Editing a minibinder against tRNA pseudouridine synthase B

The target is tRNA pseudouridine synthase B from Planctomycetaceae.

Target sequence: MSSKKSGADLKISGLLNINKPQDITSRQVVNQVQKLIKPTRVGHAGTLDPLATGVLVLCTGSNTRLIRFVQQQPKEYIGDFILGKRSDTDDITGQISETADCRTITRQELENCLPAFEGKIEQIPPQYSAVHIDGRRAYDLARQGNTFEIQPREVEVYKIELLDFEFPRFQLRIVCGSGTYIRSIGRDLGEQLGVGATMSALVRTRIGPFTLDSALELNEELSLGMIAEKLQPAVLAVEHLPHYHCNERELLSLSQGQKLKCKPEHFPTTPDIIEVAVISPQGGLVAIADWEPVENQLSPRQVFHPAPHL

Starting binder: DDDDDDDEDDDLEKLEQELQDAYNEWVDKVKAKNGGKPPSKQEKLAFKRAMQFFLENDMFEEADEFIADVRAL

Here is the predicted structure of the unmutated complex.
């Protein structure tokens, strides 16, 4: 609360929701934040293409061990696309070819194609474009790299919705799981319609509970104080896990890495070992633990610092 | 720290930073040779697209070769 705390007194622990600006890498975002919060380490929980903007979640200090849990959360995107164009990178940053005599596509035709892209689908990821980079050796290697084999990947699209359509442009909202290439959806839609398509803009509007509305803008005015004010609690990373609310005695035992015998009715009924988020009486994340249903035992795997999150 | 998942995540994070470092070094080299003038927006974007491609496809050896070639320029 007080803005008078020095950087040396400020303990940075939590999750940071950044609105990544266009044309910088996710690593550049991390590096800018790292400069402000060092020696506290920071990593990101899901890269965005340089073209893209929007939600990029950073995990600080010991919370970097939560990156995989943030990555498990659903993503929401808004993508803009152009029919009648193809790109070697499947977006406007690549080399564009135009479809000769492109027929006019109606809104209804496009909407009729969308159901094929919902559910578990197989995607071929976007290709690498070897553009001339100063220095021939790097260019030559990249051109020979056009033979890189890219394997199809299964991804899950939970929802796809046409937001706006004015031929040749259209806008989609897509809710999806990890590893989904929005560029590939646009490309494949264009091919199904027979005219081609390429992505012209992309915004990630959500990763799980992290929304664009709550994101901190990345600009030259960004400060340690602003970061500290916008830190979010680690428990948001694990909203999707079963939660075990421990008492103070259990908190002490678990924070020391000790296993606990627990009543099975506090956990989902399952024969399998499952991951559980252990929550303190104050609502903070204490540990990630394995619930072992055969043994009726909670075994801590990752114990977090007991300091409260802001 | 014998967790294979942790090792792969560390390797990707290291590669991402190495690619970023190579990019920054390349920009500085071009500035030094061109009287402070940086690479064009298109050249910078092409480098970043290559970085993203190698990371998205877990192409460690190819990325290392690319980094080495860039640094040799």

Every structure and outcome here is computed, and none is measured.

The first mutant applies p.Lys41Arg + p.Arg49Tyr + p.Ala50Leu + p.Ala63Gly to the starting binder, the initial reference. In binder helix 2, Lys41 pairs with target Asp23, Arg49 hydrogen-bonds to target Thr93 and Ala50 grazes target Tyr128; Ala63, in helix 3, has no lasting contact. The binder bearing these edits is predicted to stick far better and becomes the reference. The pose shifts, with Arg41 keeping the salt bridge. Tyr49 lies against target Asp49, Pro50 and Arg183 and hydrogen-bonds to Asp91 and the Leu51 backbone, while Leu50 meets target Tyr128 and Ala138. Fuller packing and added hydrogen bonding probably help, although no edit is isolated.

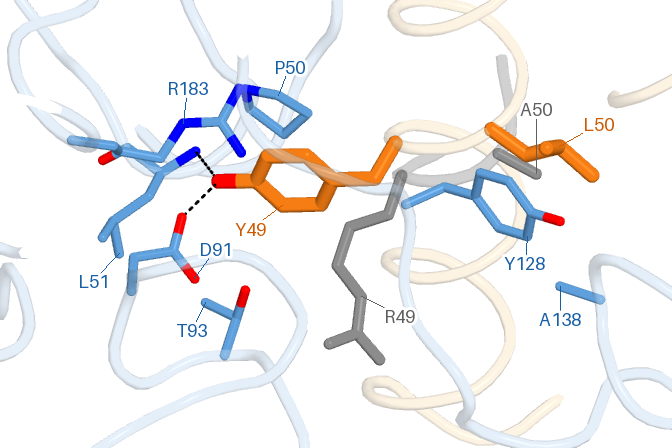
Edits p.Arg49Tyr + p.Ala50Leu, old side chains gray and new orange, with target residues including Pro50, Asp91 and Tyr128 in blue. In every panel, a dashed line is a polar contact in that particular model; only those that persist from model to model count as bonds in the text.

The edits p.Gln42Glu + p.Phe53Val alter helix 2, where Gln42 touches target Val131 and Phe53 rests among target Gln127, Tyr128, Phe148 and Ile150. In simulations of the complex, this mutant is predicted to bind far less favorably than the reference. Glu42 makes no lasting contact and Val53 reaches only Tyr128, suggesting that valine is too small for this largely nonpolar patch.

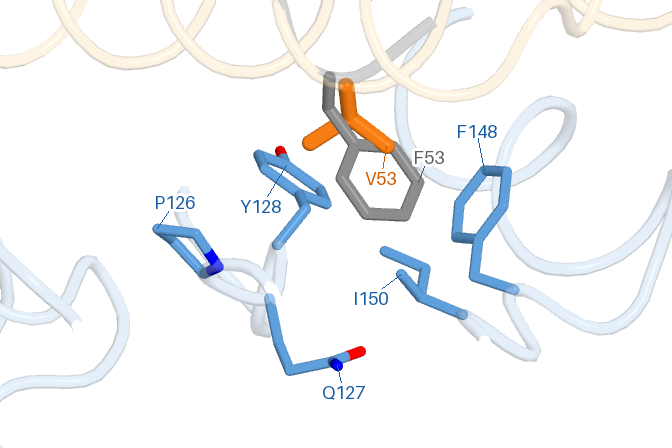
Edit p.Phe53Val beside target Gln127, Tyr128, Phe148 and Ile150.

In helix 3, p.Phe66Leu + p.Asp69Met replaces a ring lying on target Leu141 and Ala142 and a carboxylate hydrogen-bonded to target Gln144. The predicted grip is tighter than before, and both edits are carried forward. Leu66 only brushes target Ile133 and Ala138, but Met69 packs against both. Binder Leu73 also reaches Ile133, and binder Lys33 pairs with target Asp134, so the benefit may come from resettling around this stretch.

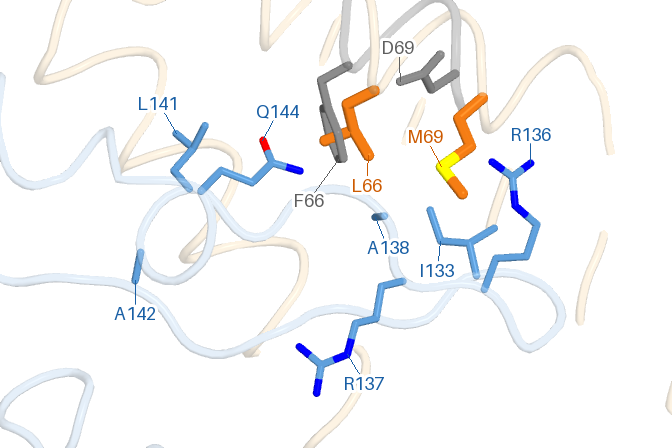
Edits p.Phe66Leu + p.Asp69Met beside target Ile133, Ala138, Leu141 and Gln144.

Next comes p.Gln42Met + p.Lys48Arg. Binder Gln42 hydrogen-bonds to the backbone of target Thr93; binder Lys48 bonds to that of target Asp23 and lies across Thr25 and Pro50. Under these edits, computed affinity drops sharply. The mutant cannot be placed reliably on the target, so contacts offer no explanation.

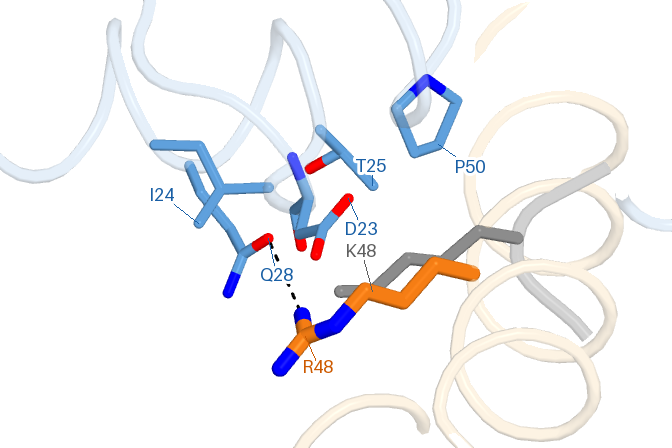
Edit p.Lys48Arg beside target Asp23, Thr25 and Pro50.

The mutant p.Gln17Met + p.Gln42Met + p.Asn57Tyr + p.Leu73Tyr replaces amides that hydrogen-bond to the target: Gln17 to Arg27 and Asn31, Gln42 to Thr93, and Asn57 to Arg153. The binder's terminal Leu73 touches target Ile133 and Asp134. Of the two designs, the better predicted binder is by far the reference. Met17, Met42 and Tyr57 rest on target Arg27, Thr93 and Phe148 respectively, and Tyr73 keeps the leucine's partners. This packing apparently cannot repay the lost hydrogen bonds and the broken salt bridge from binder Lys33.

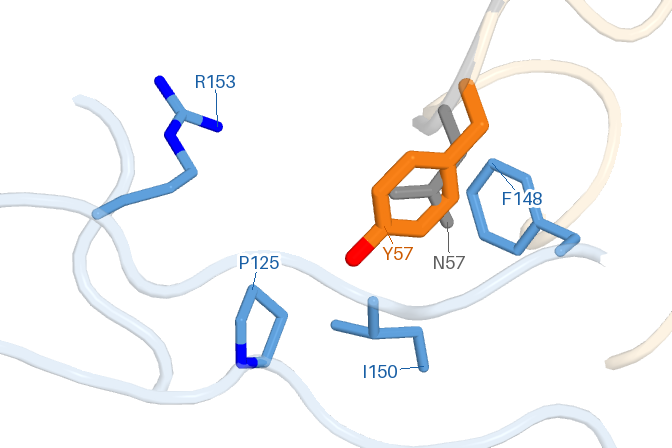
Edit p.Asn57Tyr beside target Phe148, Ile150 and Arg153.

With p.Met59Pro + p.Leu66Phe, the binder changes a loop methionine lacking steady contact and a leucine that skims target Ile133 and Ala138. This mutant is predicted to stick much worse than the reference, and its placement is uncertain. Earlier designs accommodate Phe66, so proline may be straining the loop, though the edits are not separated.

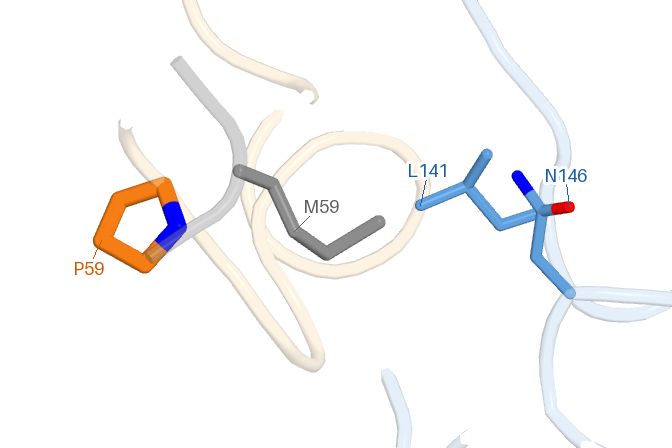
Edit p.Met59Pro, overlaid on the reference pose, with target Leu141 and Asn146.

The pair p.Phe53Ala + p.Glu56Thr shortens side chains on helix 2. Phe53 now touches target Gln127, Tyr128, Leu141 and Ile150, while Glu56 hydrogen-bonds to target Tyr181 and sits near the like-charged Asp49. In simulations, the mutant's computed binding is far less favorable than that of the reference. No dependable pose emerges, but losing the ring is a plausible cause, as with Val53.

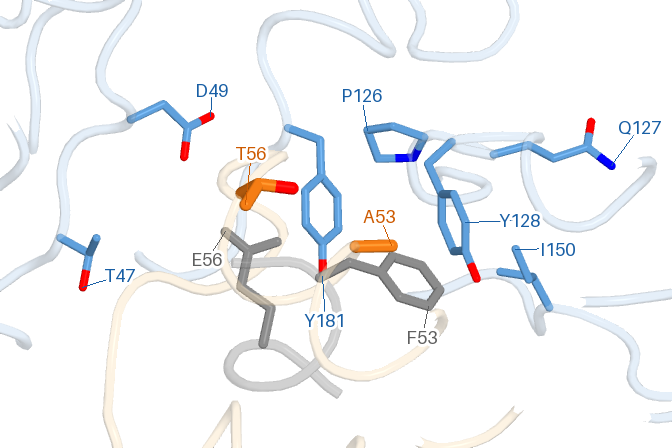
Edits p.Phe53Ala + p.Glu56Thr beside target Asp49, Tyr128, Ile150 and Tyr181.

Another mutant carries p.Leu45Ile + p.Lys48Arg + p.Phe54Ile + p.Leu73Ile. Leu45 touches target Asp23 and Thr93, Lys48 spans target Asp23, Thr25 and Pro50, Phe54 meets target Tyr139, and Leu73 covers target Ile133 and Asp134. The modelled grip is much looser than before. Arg48 and Ile73 preserve their contacts, but Ile45 loses Asp23, Ile54 loses Tyr139, and binder Tyr49 no longer bonds to target Leu51. Isoleucine, branching close to the backbone, may be poorly shaped for positions 45 and 54.

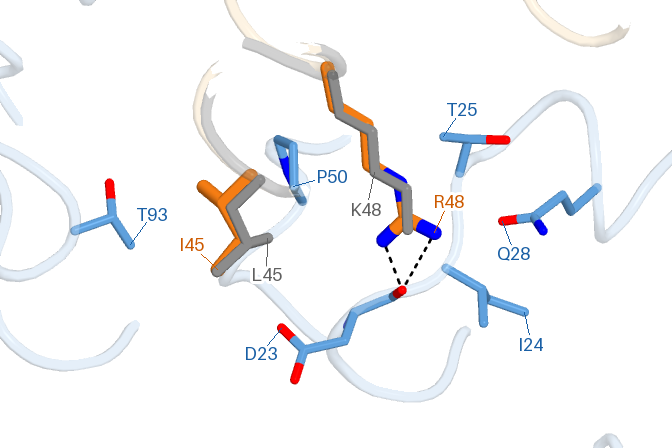
Edits p.Leu45Ile + p.Lys48Arg beside target Asp23, Pro50 and Thr93.

The set p.Glu16Phe + p.Lys48Arg + p.Tyr49Arg + p.Met69Glu spans all three helices. Glu16 pairs with target Arg27 and bonds to His44, Lys48 and Tyr49 both touch target Pro50, and Met69 lies on target Ile133 and Ala138. Under these edits, predicted affinity falls steeply. The pose shifts: Arg49 pairs with target Asp49 and Asp91 but approaches the positive Arg183, Arg48 loses target Thr25, and Glu69 grazes target Ala138. Phe16 still touches target Arg27, but the salt bridges from binder positions 13 and 16 vanish, which may outweigh the new pairing.

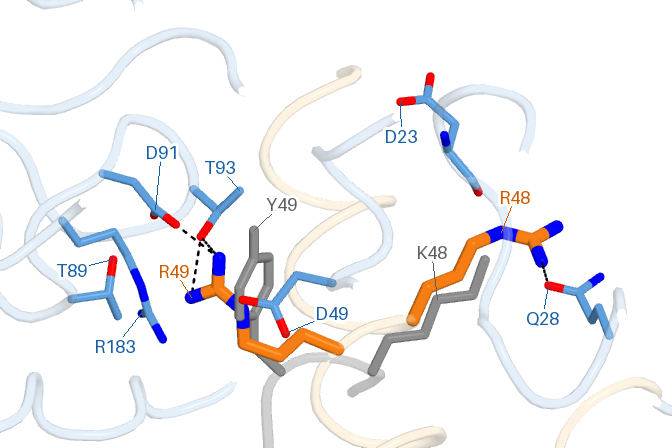
Edits p.Lys48Arg + p.Tyr49Arg beside target Asp23, Asp49, Asp91 and Arg183.

The edits p.Glu16Arg + p.Glu62Asp reverse the charge facing target Arg27 and His44 and shorten a helix 3 glutamate resting on target Tyr139. Between mutant and reference, the prediction strongly favors the reference. The mutant finds no trustworthy placement; repulsion between binder Arg16 and target Arg27 is a likely contributor.

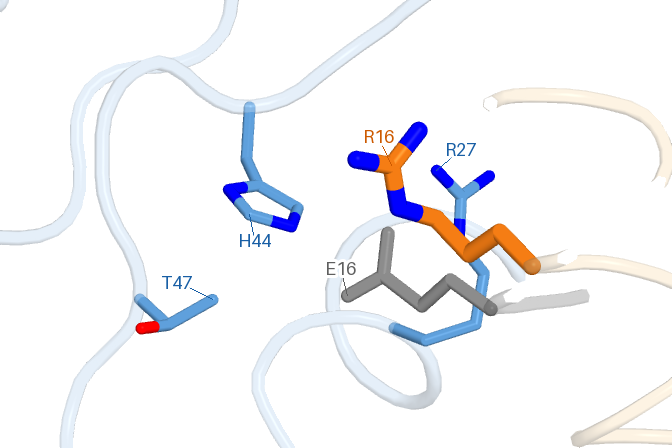
Edit p.Glu16Arg, overlaid on the reference pose, with target Arg27, His44 and Thr47.

In p.Gln20Phe + p.Leu73Tyr, rings replace Gln20 of helix 1, which hydrogen-bonds to target Thr25 and touches Arg27 and Gln28, and Leu73, beside target Ile133 and Asp134. The binder bearing them is expected to stick far worse than the reference. Both rings retain the packing, but the Thr25 bond disappears, as does the salt bridge from binder Lys33 to target Asp134. Either loss may matter, and the earlier Tyr73 mutant lacks that bridge too.

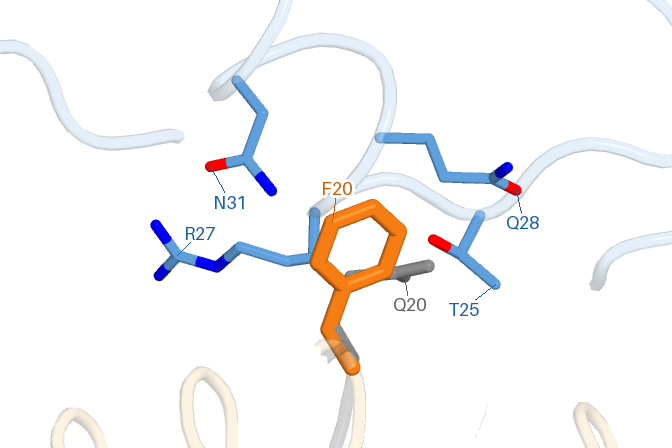
Edit p.Gln20Phe beside target Thr25, Arg27 and Gln28.

The mutant p.Glu56Asp + p.Met69Glu shortens the acid near target Asp49 and Tyr181 and replaces the methionine on target Ile133 and Ala138. In simulations it is predicted to bind more favorably than the reference, and it takes the reference's place. Asp56 keeps the Tyr181 hydrogen bond without crowding Asp49, probably easing repulsion. Glu69 makes only glancing contact, while binder Leu66 gains packing and a backbone hydrogen bond with target Tyr139. The methionine's packing thus appears dispensable.

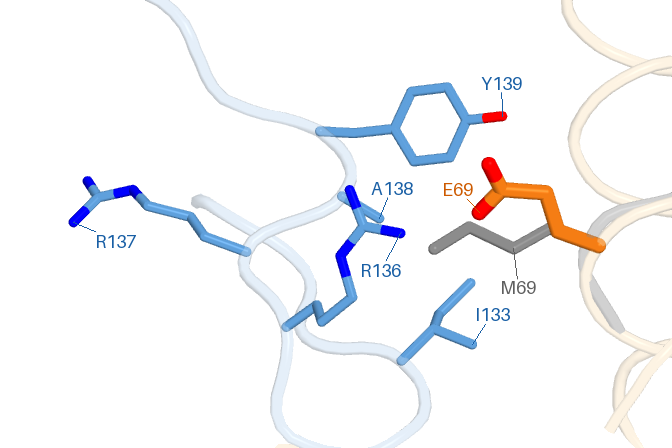
Edit p.Met69Glu beside target Ile133, Ala138 and Tyr139.

Next is p.Glu13Tyr + p.Gln20Glu + p.Leu45Lys + p.Leu73Lys. Glu13 pairs with target Arg27, Gln20 bonds to target Thr25, Leu45 touches target Asp23 and Thr93, and Leu73 meets target Ile133 and Asp134. The computed grip is far looser than before. With no reliable pose, the cause is uncertain, though removing a salt bridge and putting charges at packing positions could both be costly.

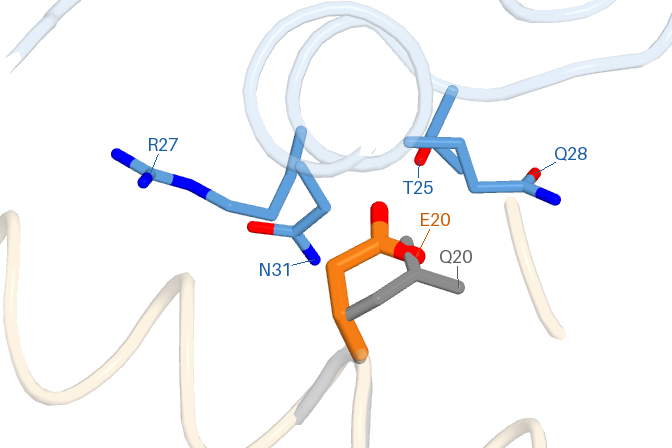
Edit p.Gln20Glu, overlaid on the reference pose, with target Thr25, Arg27 and Gln28.

The pair p.Asp6Glu + p.Lys48Met changes Asp6 of helix 1, which scarcely reaches target Arg65, and Lys48, which bonds to the target's Asp23 backbone and lies on Thr25 and Pro50. Under these edits, predicted affinity goes up, and both are kept. Glu6 has no lasting contact, while Met48 gives up the hydrogen bond and nestles against target Asp23, Ile24, Thr25 and Pro50. This site seems to reward flexible, nonpolar packing more than positive charge.

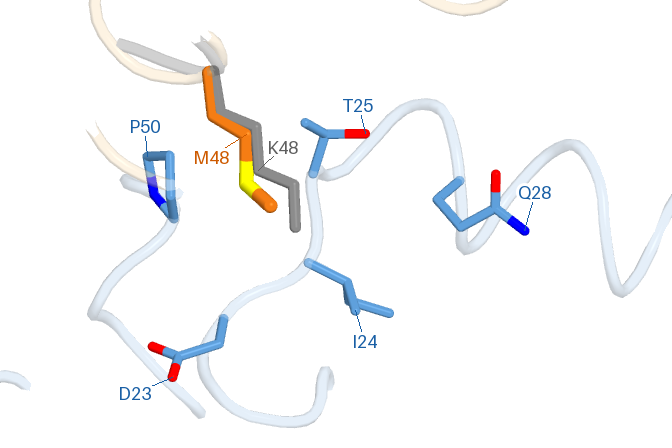
Edit p.Lys48Met beside target Asp23, Ile24, Thr25 and Pro50.

That mutant is the best design overall, predicted to bind far better than the start. It carries p.Asp6Glu + p.Lys41Arg + p.Lys48Met + p.Arg49Tyr + p.Ala50Leu + p.Glu56Asp + p.Ala63Gly + p.Phe66Leu + p.Asp69Glu.

Final binder: DDDDDEDEDDDLEKLEQELQDAYNEWVDKVKAKNGGKPPSRQEKLAFMYLMQFFLDNDMFEEGDELIAEVRAL

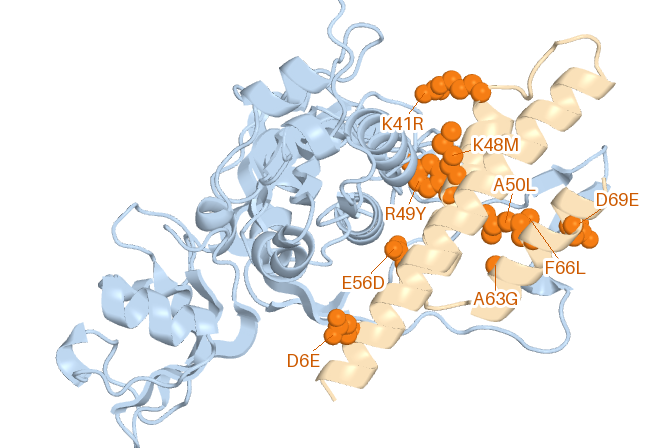
The final complex, with the target pale blue, the binder pale orange and side chains that differ from the start as orange spheres.

The predictions favor a helix 2 rich in nonpolar and aromatic side chains: Leu45 and Met48 around target Pro50, Tyr49 packing there while bonding to target Leu51 and Asp91, Leu50 and Phe53 on target Tyr128, and Phe54 on target Tyr139. Flanking these, they favor a positive residue at 41 for target Asp23 and a short acid at 56 for target Tyr181. Helix 1 does best with polar partners: Glu13 and Glu16 for target Arg27, Gln17 and Gln20 for target Asn31 and Thr25, and Lys33 for target Asp134. Leucine suits position 73, against target Ile133.

The predictions disfavor binders that shrink Phe53, trade hydrogen-bonding amides for nonpolar bulk, remove the acids facing target Arg27, or carry Arg48, Pro59 or isoleucines at 45 and 54. Because every mutant combines edits, each single-position preference remains an inference.